Edits to an antibody Fv directed at the anti-sigma F factor antagonist

The target, the anti-sigma F factor antagonist, had the sequence: MQIDFEMTDEILIASLNGELDHHTGAVIREEIDKTIDAFHSRHLIFNFEKVSFMDSSGIGVIMGRYNKITQLGGKLLITGCNEYIDRILDMSGIYTIAVRMTTLEEAIEKMKTETSEEEVEGSDR

The starting heavy and light variable domains were: VH: EVQLLESGGGLVQPGGSLRLSCAASGFTFSKHAMSWVRQAPGKGLELVSDISTSKSGSATYYSDSVKDRFTISRDDSKNTLYLQMNSLRAEDTAVYYCTVVKELHLGYWGQGTLVTVSS VL: DIQLTQSPSSLSASVGDRVTITCRASQSLSVDDVNFLHWYQQKPGKAPKLLIYRGSILQSGVPSRFSGSGSGTDFTLTISSLQPEDFATYYCQHTLEPPSTFGGGTKVEIK

Folding the sequences together gives this model.
Amino acid sequence: MQIDFEMTDEILIASLNGELDHHTGAVIREEIDKTIDAFHSRHLIFNFEKVSFMDSSGIGVIMGRYNKITQLGGKLLITGCNEYIDRILDMSGIYTIAVRMTTLEEAIEKMKTETSEEEVEGSDR
Amino acid sequence: EVQLLESGGGLVQPGGSLRLSCAASGFTFSKHAMSWVRQAPGKGLELVSDISTSKSGSATYYSDSVKDRFTISRDDSKNTLYLQMNSLRAEDTAVYYCTVVKELHLGYWGQGTLVTVSS
Amino acid sequence: DIQLTQSPSSLSASVGDRVTITCRASQSLSVDDVNFLHWYQQKPGKAPKLLIYRGSILQSGVPSRFSGSGSGTDFTLTISSLQPEDFATYYCQHTLEPPSTFGGGTKVEIK
Repeated sequence: MQIDFEMTDEILIASLNGELDHHTGAVIREEIDKTIDAFHSRHLIFNFEKVSFMDSSGIGVIMGRYNKITQLGGKLLITGCNEYIDRILDMSGIYTIAVRMTTLEEAIEKMKTETSEEEVEGSDR
Repeated sequence: EVQLLESGGGLVQPGGSLRLSCAASGFTFSKHAMSWVRQAPGKGLELVSDISTSKSGSATYYSDSVKDRFTISRDDSKNTLYLQMNSLRAEDTAVYYCTVVKELHLGYWGQGTLVTVSS
Repeated sequence: DIQLTQSPSSLSASVGDRVTITCRASQSLSVDDVNFLHWYQQKPGKAPKLLIYRGSILQSGVPSRFSGSGSGTDFTLTISSLQPEDFATYYCQHTLEPPSTFGGGTKVEIK
């Protein structure tokens, strides 16, 4: 499992490559958390385009990052899932808390639009 | 307010068939995976079947006890979940509950409908 | 399949007592700090109702006398001061991986 990080406008993009299971889950969690903290990112996009397999460890990694991002006032998006992973996330109820997007480009665009609108509204405080 | 109303239960002979329905309201039905859970009289709870959203291809899961005899389906235009039960056996006698999957748990439950399979 | 064992299978207690119910899993239900274990209450003739989700989070509208704790394979539901309306059967459920299974239940009777 490899993780490629990209940061843009408070949005951390984590592109995962390989299998997300009990062997890889702890390392993936640690790397994402360190990167969120290091870059002070507020929002997170999981890019699953190159993820071939996922078990309940993957759901735990997602839910844990959702809790962290929510405490920072951010949002979590998930994109690029194959049919197998998409069904797992759907049946588990993850898509009731995380936003499902078809492509990474759509996810980035959605977050940039919403972030700009929130910053204008939030400045009224 | 979330409401789930099961119907279609009743008395049926072994080998018979029934179709259960669950009418849903108070939430966006099409955005939730759904489940059937049953409870035999005086017994515990058993997950019967799951179905994903249509966006995820309406994928299905069945417990081994009902596989190949029961078919779960959904009609998002009618906000309705179904369970087609064929080749019914005495051990299928139970109250059948409609449930909504939410955040890793079964967040909402209907009142249940009783299915009795008896000669 | 993951087996869930609840203890005790039944108990009798007085109003005001502290009641503890356990659920033990055949394998860990914890991934990171997420517990894939939930508690339901079922009153006679009624559908189950969610009490506690993900091990320790209280569902909205559930009285604060209910609490959940534990991790890994061992989870506990506690009622700090038993009330007459708490007369019910309590079930744990895991959602770690298919198939999702339930514990056998704990019937709580009021003396």

The site was largely helical. The light chain faced target R29 and the stretch from S56 to M63, while the heavy chain lay mainly against target D86 to R100, where charged side chains flank hydrophobic M91. All structures and binding outcomes reported here were computed, not measured. Antibody residues are marked heavy or light and numbered sequentially along each chain. Each design was made from the best so far, termed the working design.

(1) The first design combined heavy A33R, heavy S56N, light V34F and light F36M. Heavy A33 had rested on target M91, and heavy S56 had hydrogen-bonded to target D86, D90 and R100. Light V34 had covered target G60 and M63, and light F36 target I59 and G60. By the model's reckoning, the variant was a far weaker binder than the starting design. No reliable pose emerged. Crowding by the new arginine or phenylalanine was plausible, but no edit could be singled out.

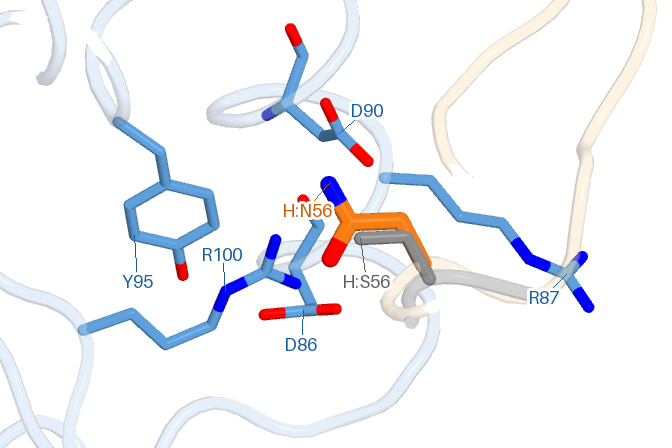
Heavy S56N overlaid on the earlier pose near target D86, R87, D90, Y95 and R100, with the old side chain gray, the new one orange and target residues blue. In every panel, a dashed line is a polar contact in that particular model; the text follows the consensus of the predictions, so the two can differ.

(2) Heavy S52K lengthened a CDR-H2 residue that had sat against target D90 and M91. The edit was predicted to hinder binding severely. The complex could not be placed with confidence, and lysine probably needed more room than was available, despite the nearby acid.

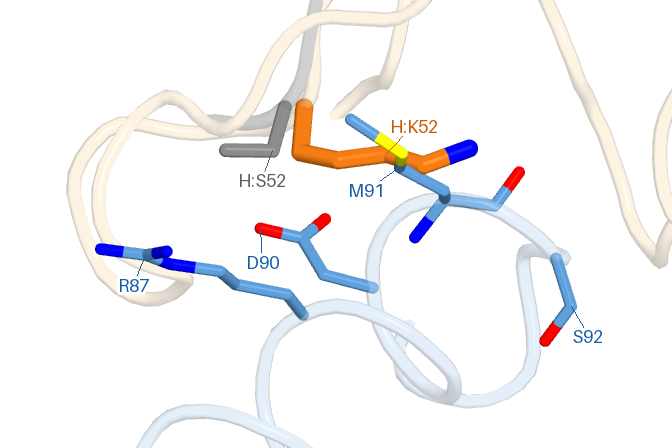
Heavy S52K overlaid on the earlier pose, with target R87, D90, M91 and S92.

(3) Heavy I51G, S52T and T53F were combined with light R54L. Heavy I51 had grazed target M91, heavy S52 had contacted target D90 and M91, heavy T53 had hydrogen-bonded to target D90 and R100, and light R54 had leaned on target M63. The prediction classed the variant as strongly affinity-lowering. Its pose was uncertain. Losing the heavy T53 hydroxyl may have mattered, although the edits were not separated.

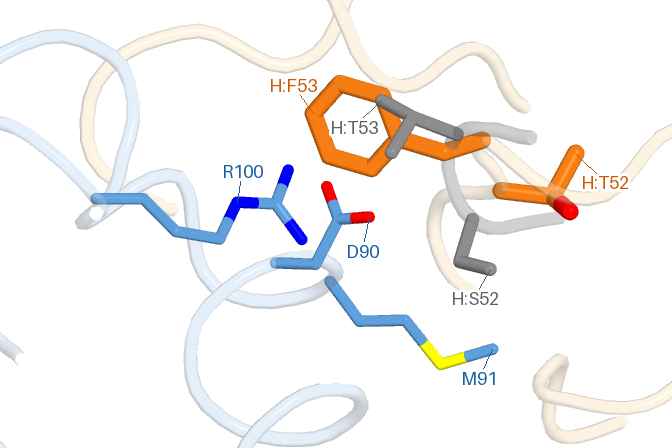
Heavy T53F and S52T overlaid on the earlier pose, with target D90, M91 and R100.

(4) Heavy H32N altered a CDR-H1 residue in marginal contact with target T96. The computed binding call was essentially no change, and the edit was not retained. Asparagine made an equally faint contact, suggesting that little depended on the ring.

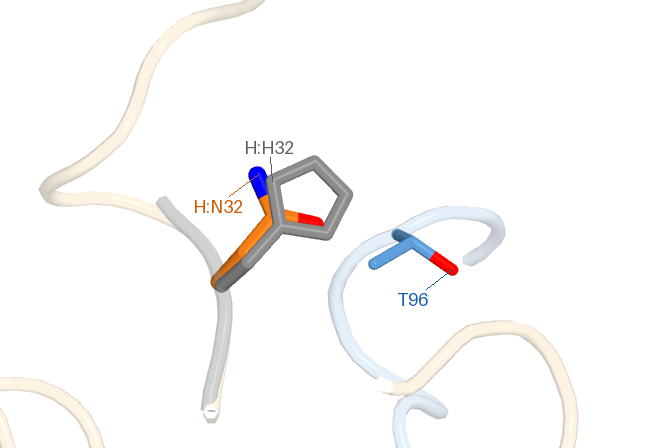
Heavy H32N beside target T96.

(5) Heavy E103Q neutralized a CDR-H3 glutamate that had lain against target I97. Predicted binding after the edit was much weaker. No dependable pose was obtained, and the original contact did not explain so large an effect.

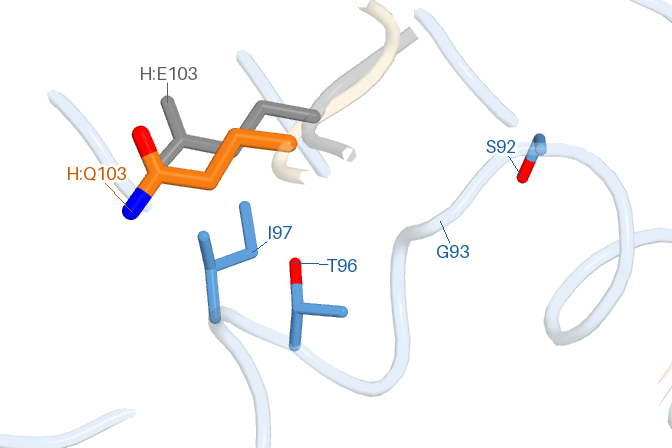
Heavy E103Q with target S92, G93, T96 and I97.

(6) Heavy A59G removed a CDR-H2 methyl group that had rested on target R87. When introduced, it impaired modelled binding. The resulting contacts were uncertain, but lost packing or a looser backbone could have been responsible.

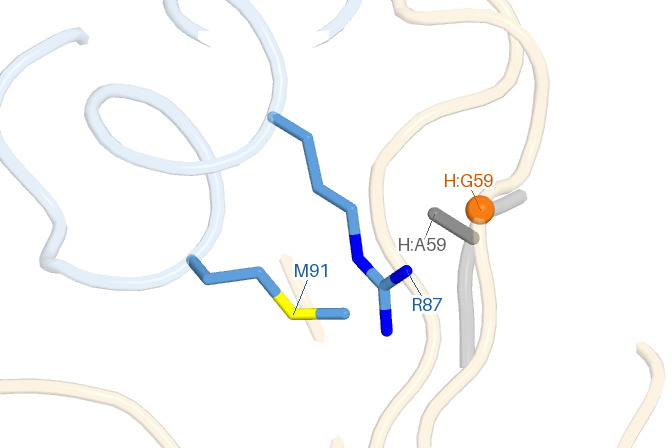
Heavy A59G with target R87 and M91.

(7) Heavy S52H put a ring in place of the serine adjoining target D90 and M91. The model judged this variant a far weaker binder than the working design. It gave no trustworthy pose. Together with the lysine result, this suggested a position with little room for larger side chains.

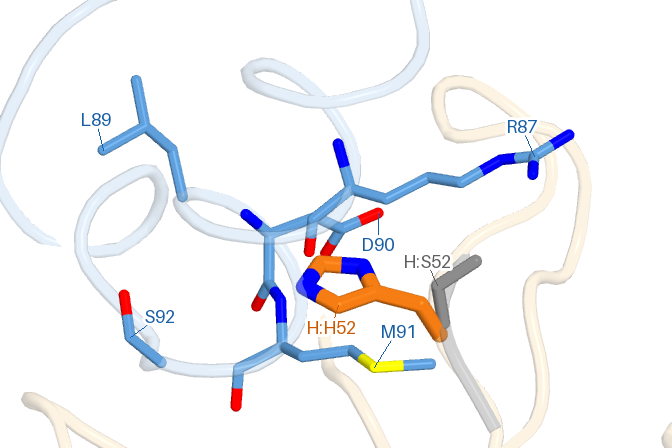
Heavy S52H overlaid on the earlier pose, with target R87, L89, D90, M91 and S92.

(8) Light L96Y replaced a CDR-L3 leucine that had contacted target S56. The edit was predicted to help binding and entered the working design. Tyrosine kept that packing, added a backbone hydrogen bond with target S56 and formed a hydrogen bond to target H22. Its longer reach and hydroxyl probably suited this polar patch better than leucine did.

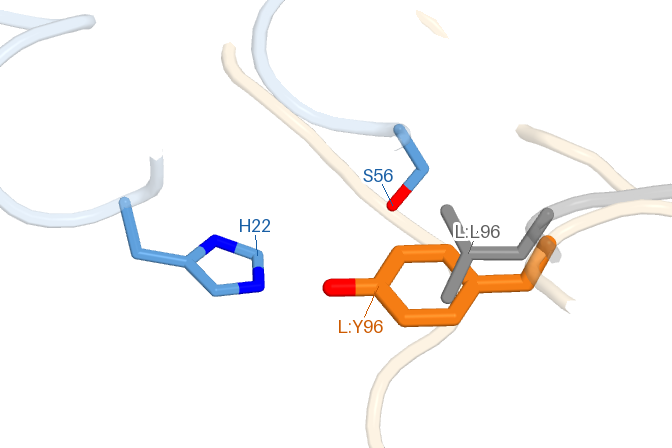
Light L96Y with target H22 and S56.

(9) Heavy I51F enlarged a CDR-H2 residue that had scarcely reached target M91. The variant was modelled as sharply affinity-lowering. No pose was well supported, and so slight a contact offered little explanation. The ring may have disturbed the packing beneath the loop.

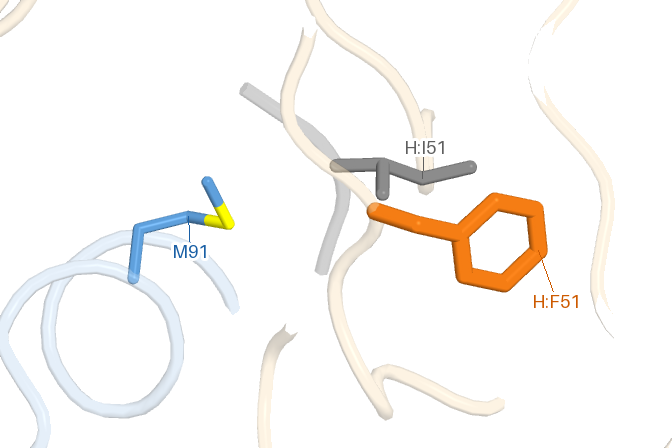
Heavy I51F beside target M91.

(10) Light V34N introduced an amide where a CDR-L1 valine had covered target G60 and M63. The computed binding call was a large loss. The geometry was unresolved, but a surface of glycine and methionine would probably do little to repay the cost of stripping water from asparagine.

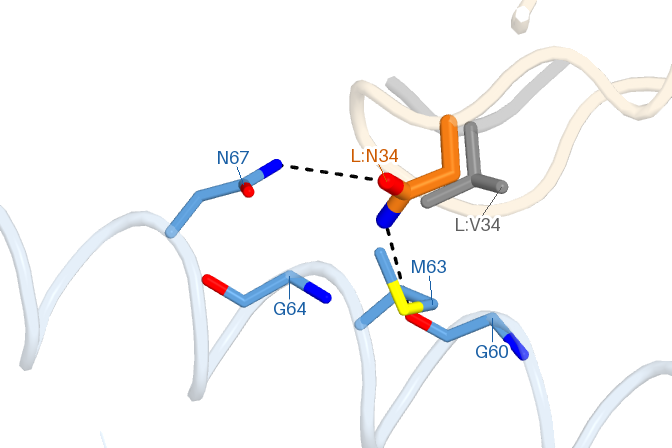
Light V34N with target G60, M63, G64 and N67.

(11) This design combined heavy S52D and L104I with light D32P and Y96F. Heavy S52 had adjoined target D90 and M91, while heavy L104 had nestled against target I59, M63 and S92, sharing a backbone hydrogen bond with the last. Light D32 had formed a salt bridge with target R29, and light Y96 hydrogen bonds with target H22 and S56. Binding was expected to be much weaker. No reliable structure resulted. Repulsion from target D90, altered hydrophobic fit and the loss of a charge or hydroxyl were all possible causes.

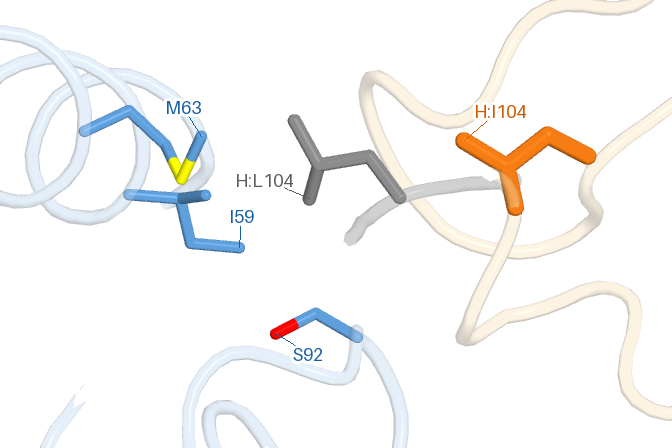
Heavy L104I overlaid on the earlier pose, with target I59, M63 and S92.

(12) Heavy S56T added a methyl group to the CDR-H2 serine that had hydrogen-bonded to target D86, D90 and R100. Its introduction improved predicted binding, and it was carried forward. Of those bonds, threonine kept only the one to target D90, but it packed against target D86, R87 and D90. Heavy K55 also lost its contact with like-charged target R100. Broader packing and less repulsion may have outweighed the lost bonds.

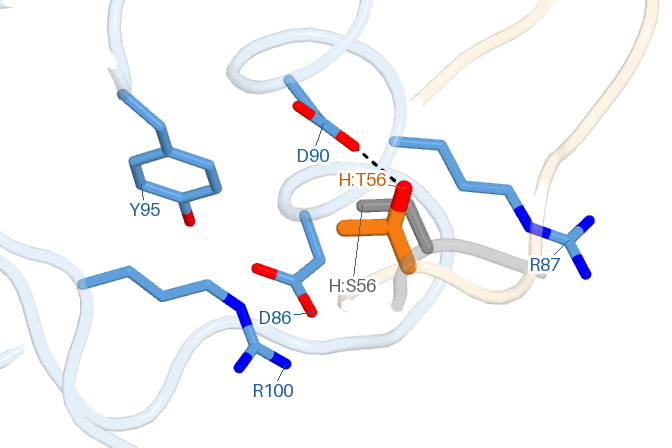
Heavy S56T with target D86, R87, D90, Y95 and R100.

(13) Heavy V101I extended a CDR-H3 valine that had brushed target M91, S92 and G93. By the model's estimate, the variant bound about as well as the working design, which was left unchanged. Isoleucine settled against target S92, apparently to little benefit.

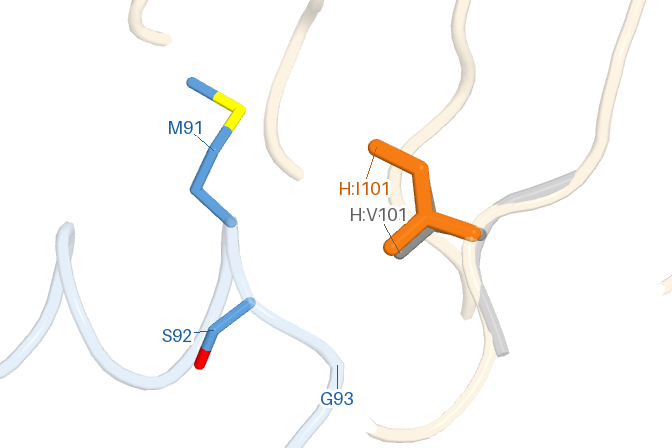
Heavy V101I with target M91, S92 and G93.

(14) Heavy E103G removed the side chain that had lain against target I97. The edit helped computed binding and joined the working design. Glycine made a backbone-to-backbone hydrogen bond with target G93 and a backbone hydrogen bond with target T96. Heavy L104 gained packing against target M63 and I94, and heavy T56 a backbone hydrogen bond with target R87. Since glutamine had fared badly here, charge removal alone was an unlikely explanation. Glycine's small size and flexibility probably let the loop fit more closely.

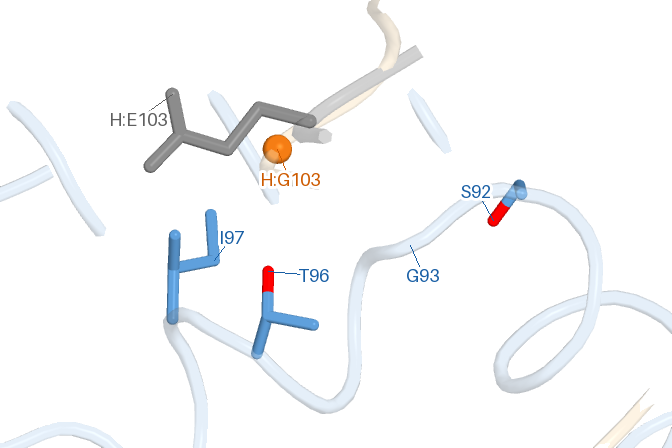
Heavy E103G with target S92, G93, T96 and I97.

(15) Heavy D50Q, V101I and K102Q were combined with light E97Q. Heavy D50 had rested on target M91. The other contacts had been faint: heavy V101 with target M91 to G93 and T96, heavy K102 with target T96, and light E97 with target S56. The variant was predicted to be affinity-enhancing and became the working design. Heavy Q50 only grazed target M91, and the rest stayed faint, so the contacts did not explain the gain. Neutralizing charges near the interface may have eased its burial, but no single edit could be credited.

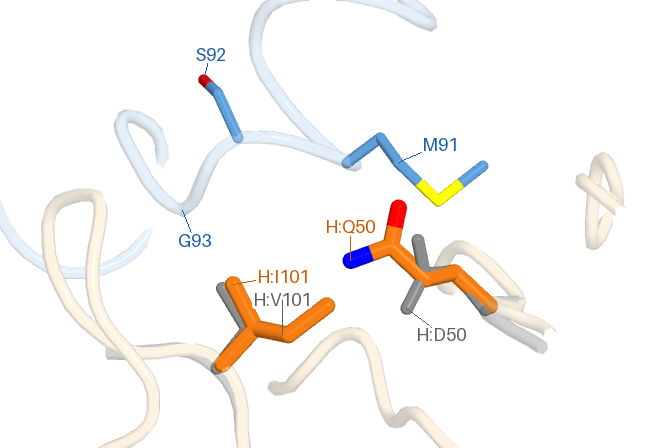
Heavy V101I and D50Q with target M91, S92 and G93.

Design 15 was the best overall, with predicted binding far better than at the start and a confidently modelled interface. It carried heavy D50Q, S56T, V101I, K102Q and E103G, with light L96Y and E97Q.

Its sequence was: VH: EVQLLESGGGLVQPGGSLRLSCAASGFTFSKHAMSWVRQAPGKGLELVSQISTSKTGSATYYSDSVKDRFTISRDDSKNTLYLQMNSLRAEDTAVYYCTVIQGLHLGYWGQGTLVTVSS VL: DIQLTQSPSSLSASVGDRVTITCRASQSLSVDDVNFLHWYQQKPGKAPKLLIYRGSILQSGVPSRFSGSGSGTDFTLTISSLQPEDFATYYCQHTYQPPSTFGGGTKVEIK

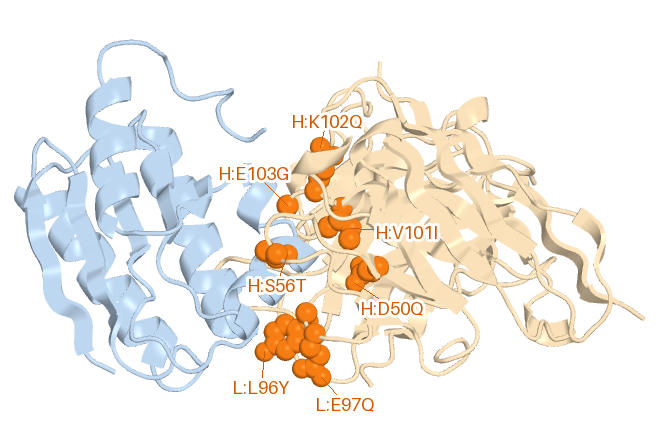
The whole final complex, with the target pale blue, the antibody pale orange and side chains that differ from the start as orange spheres.

Around target D86, R87, D90 and M91, the predictions favored compact side chains: alanine at heavy 33 and 59, serine at heavy 52, and threonines at heavy 53 and 56 that hydrogen-bonded to target D90. Along target S92 to T96 they favored backbone hydrogen bonding through heavy G103 and L104, with the leucine also reaching the hydrophobic patch at target I59 and M63. Nonpolar light V31, V34 and F36 covered target G60, and light D32 paired with target R29. Tyrosine was preferred to leucine at light 96, where it kept its contacts with target S56, although its bond to target H22 was absent from the final model. Glutamines at heavy 50, heavy 102 and light 97 were supported only as a group, alongside heavy I101.

The predictions argued against bulk at heavy 52, phenylalanine at heavy 51, glycine at heavy 59, glutamine at heavy 103 and asparagine at light 34.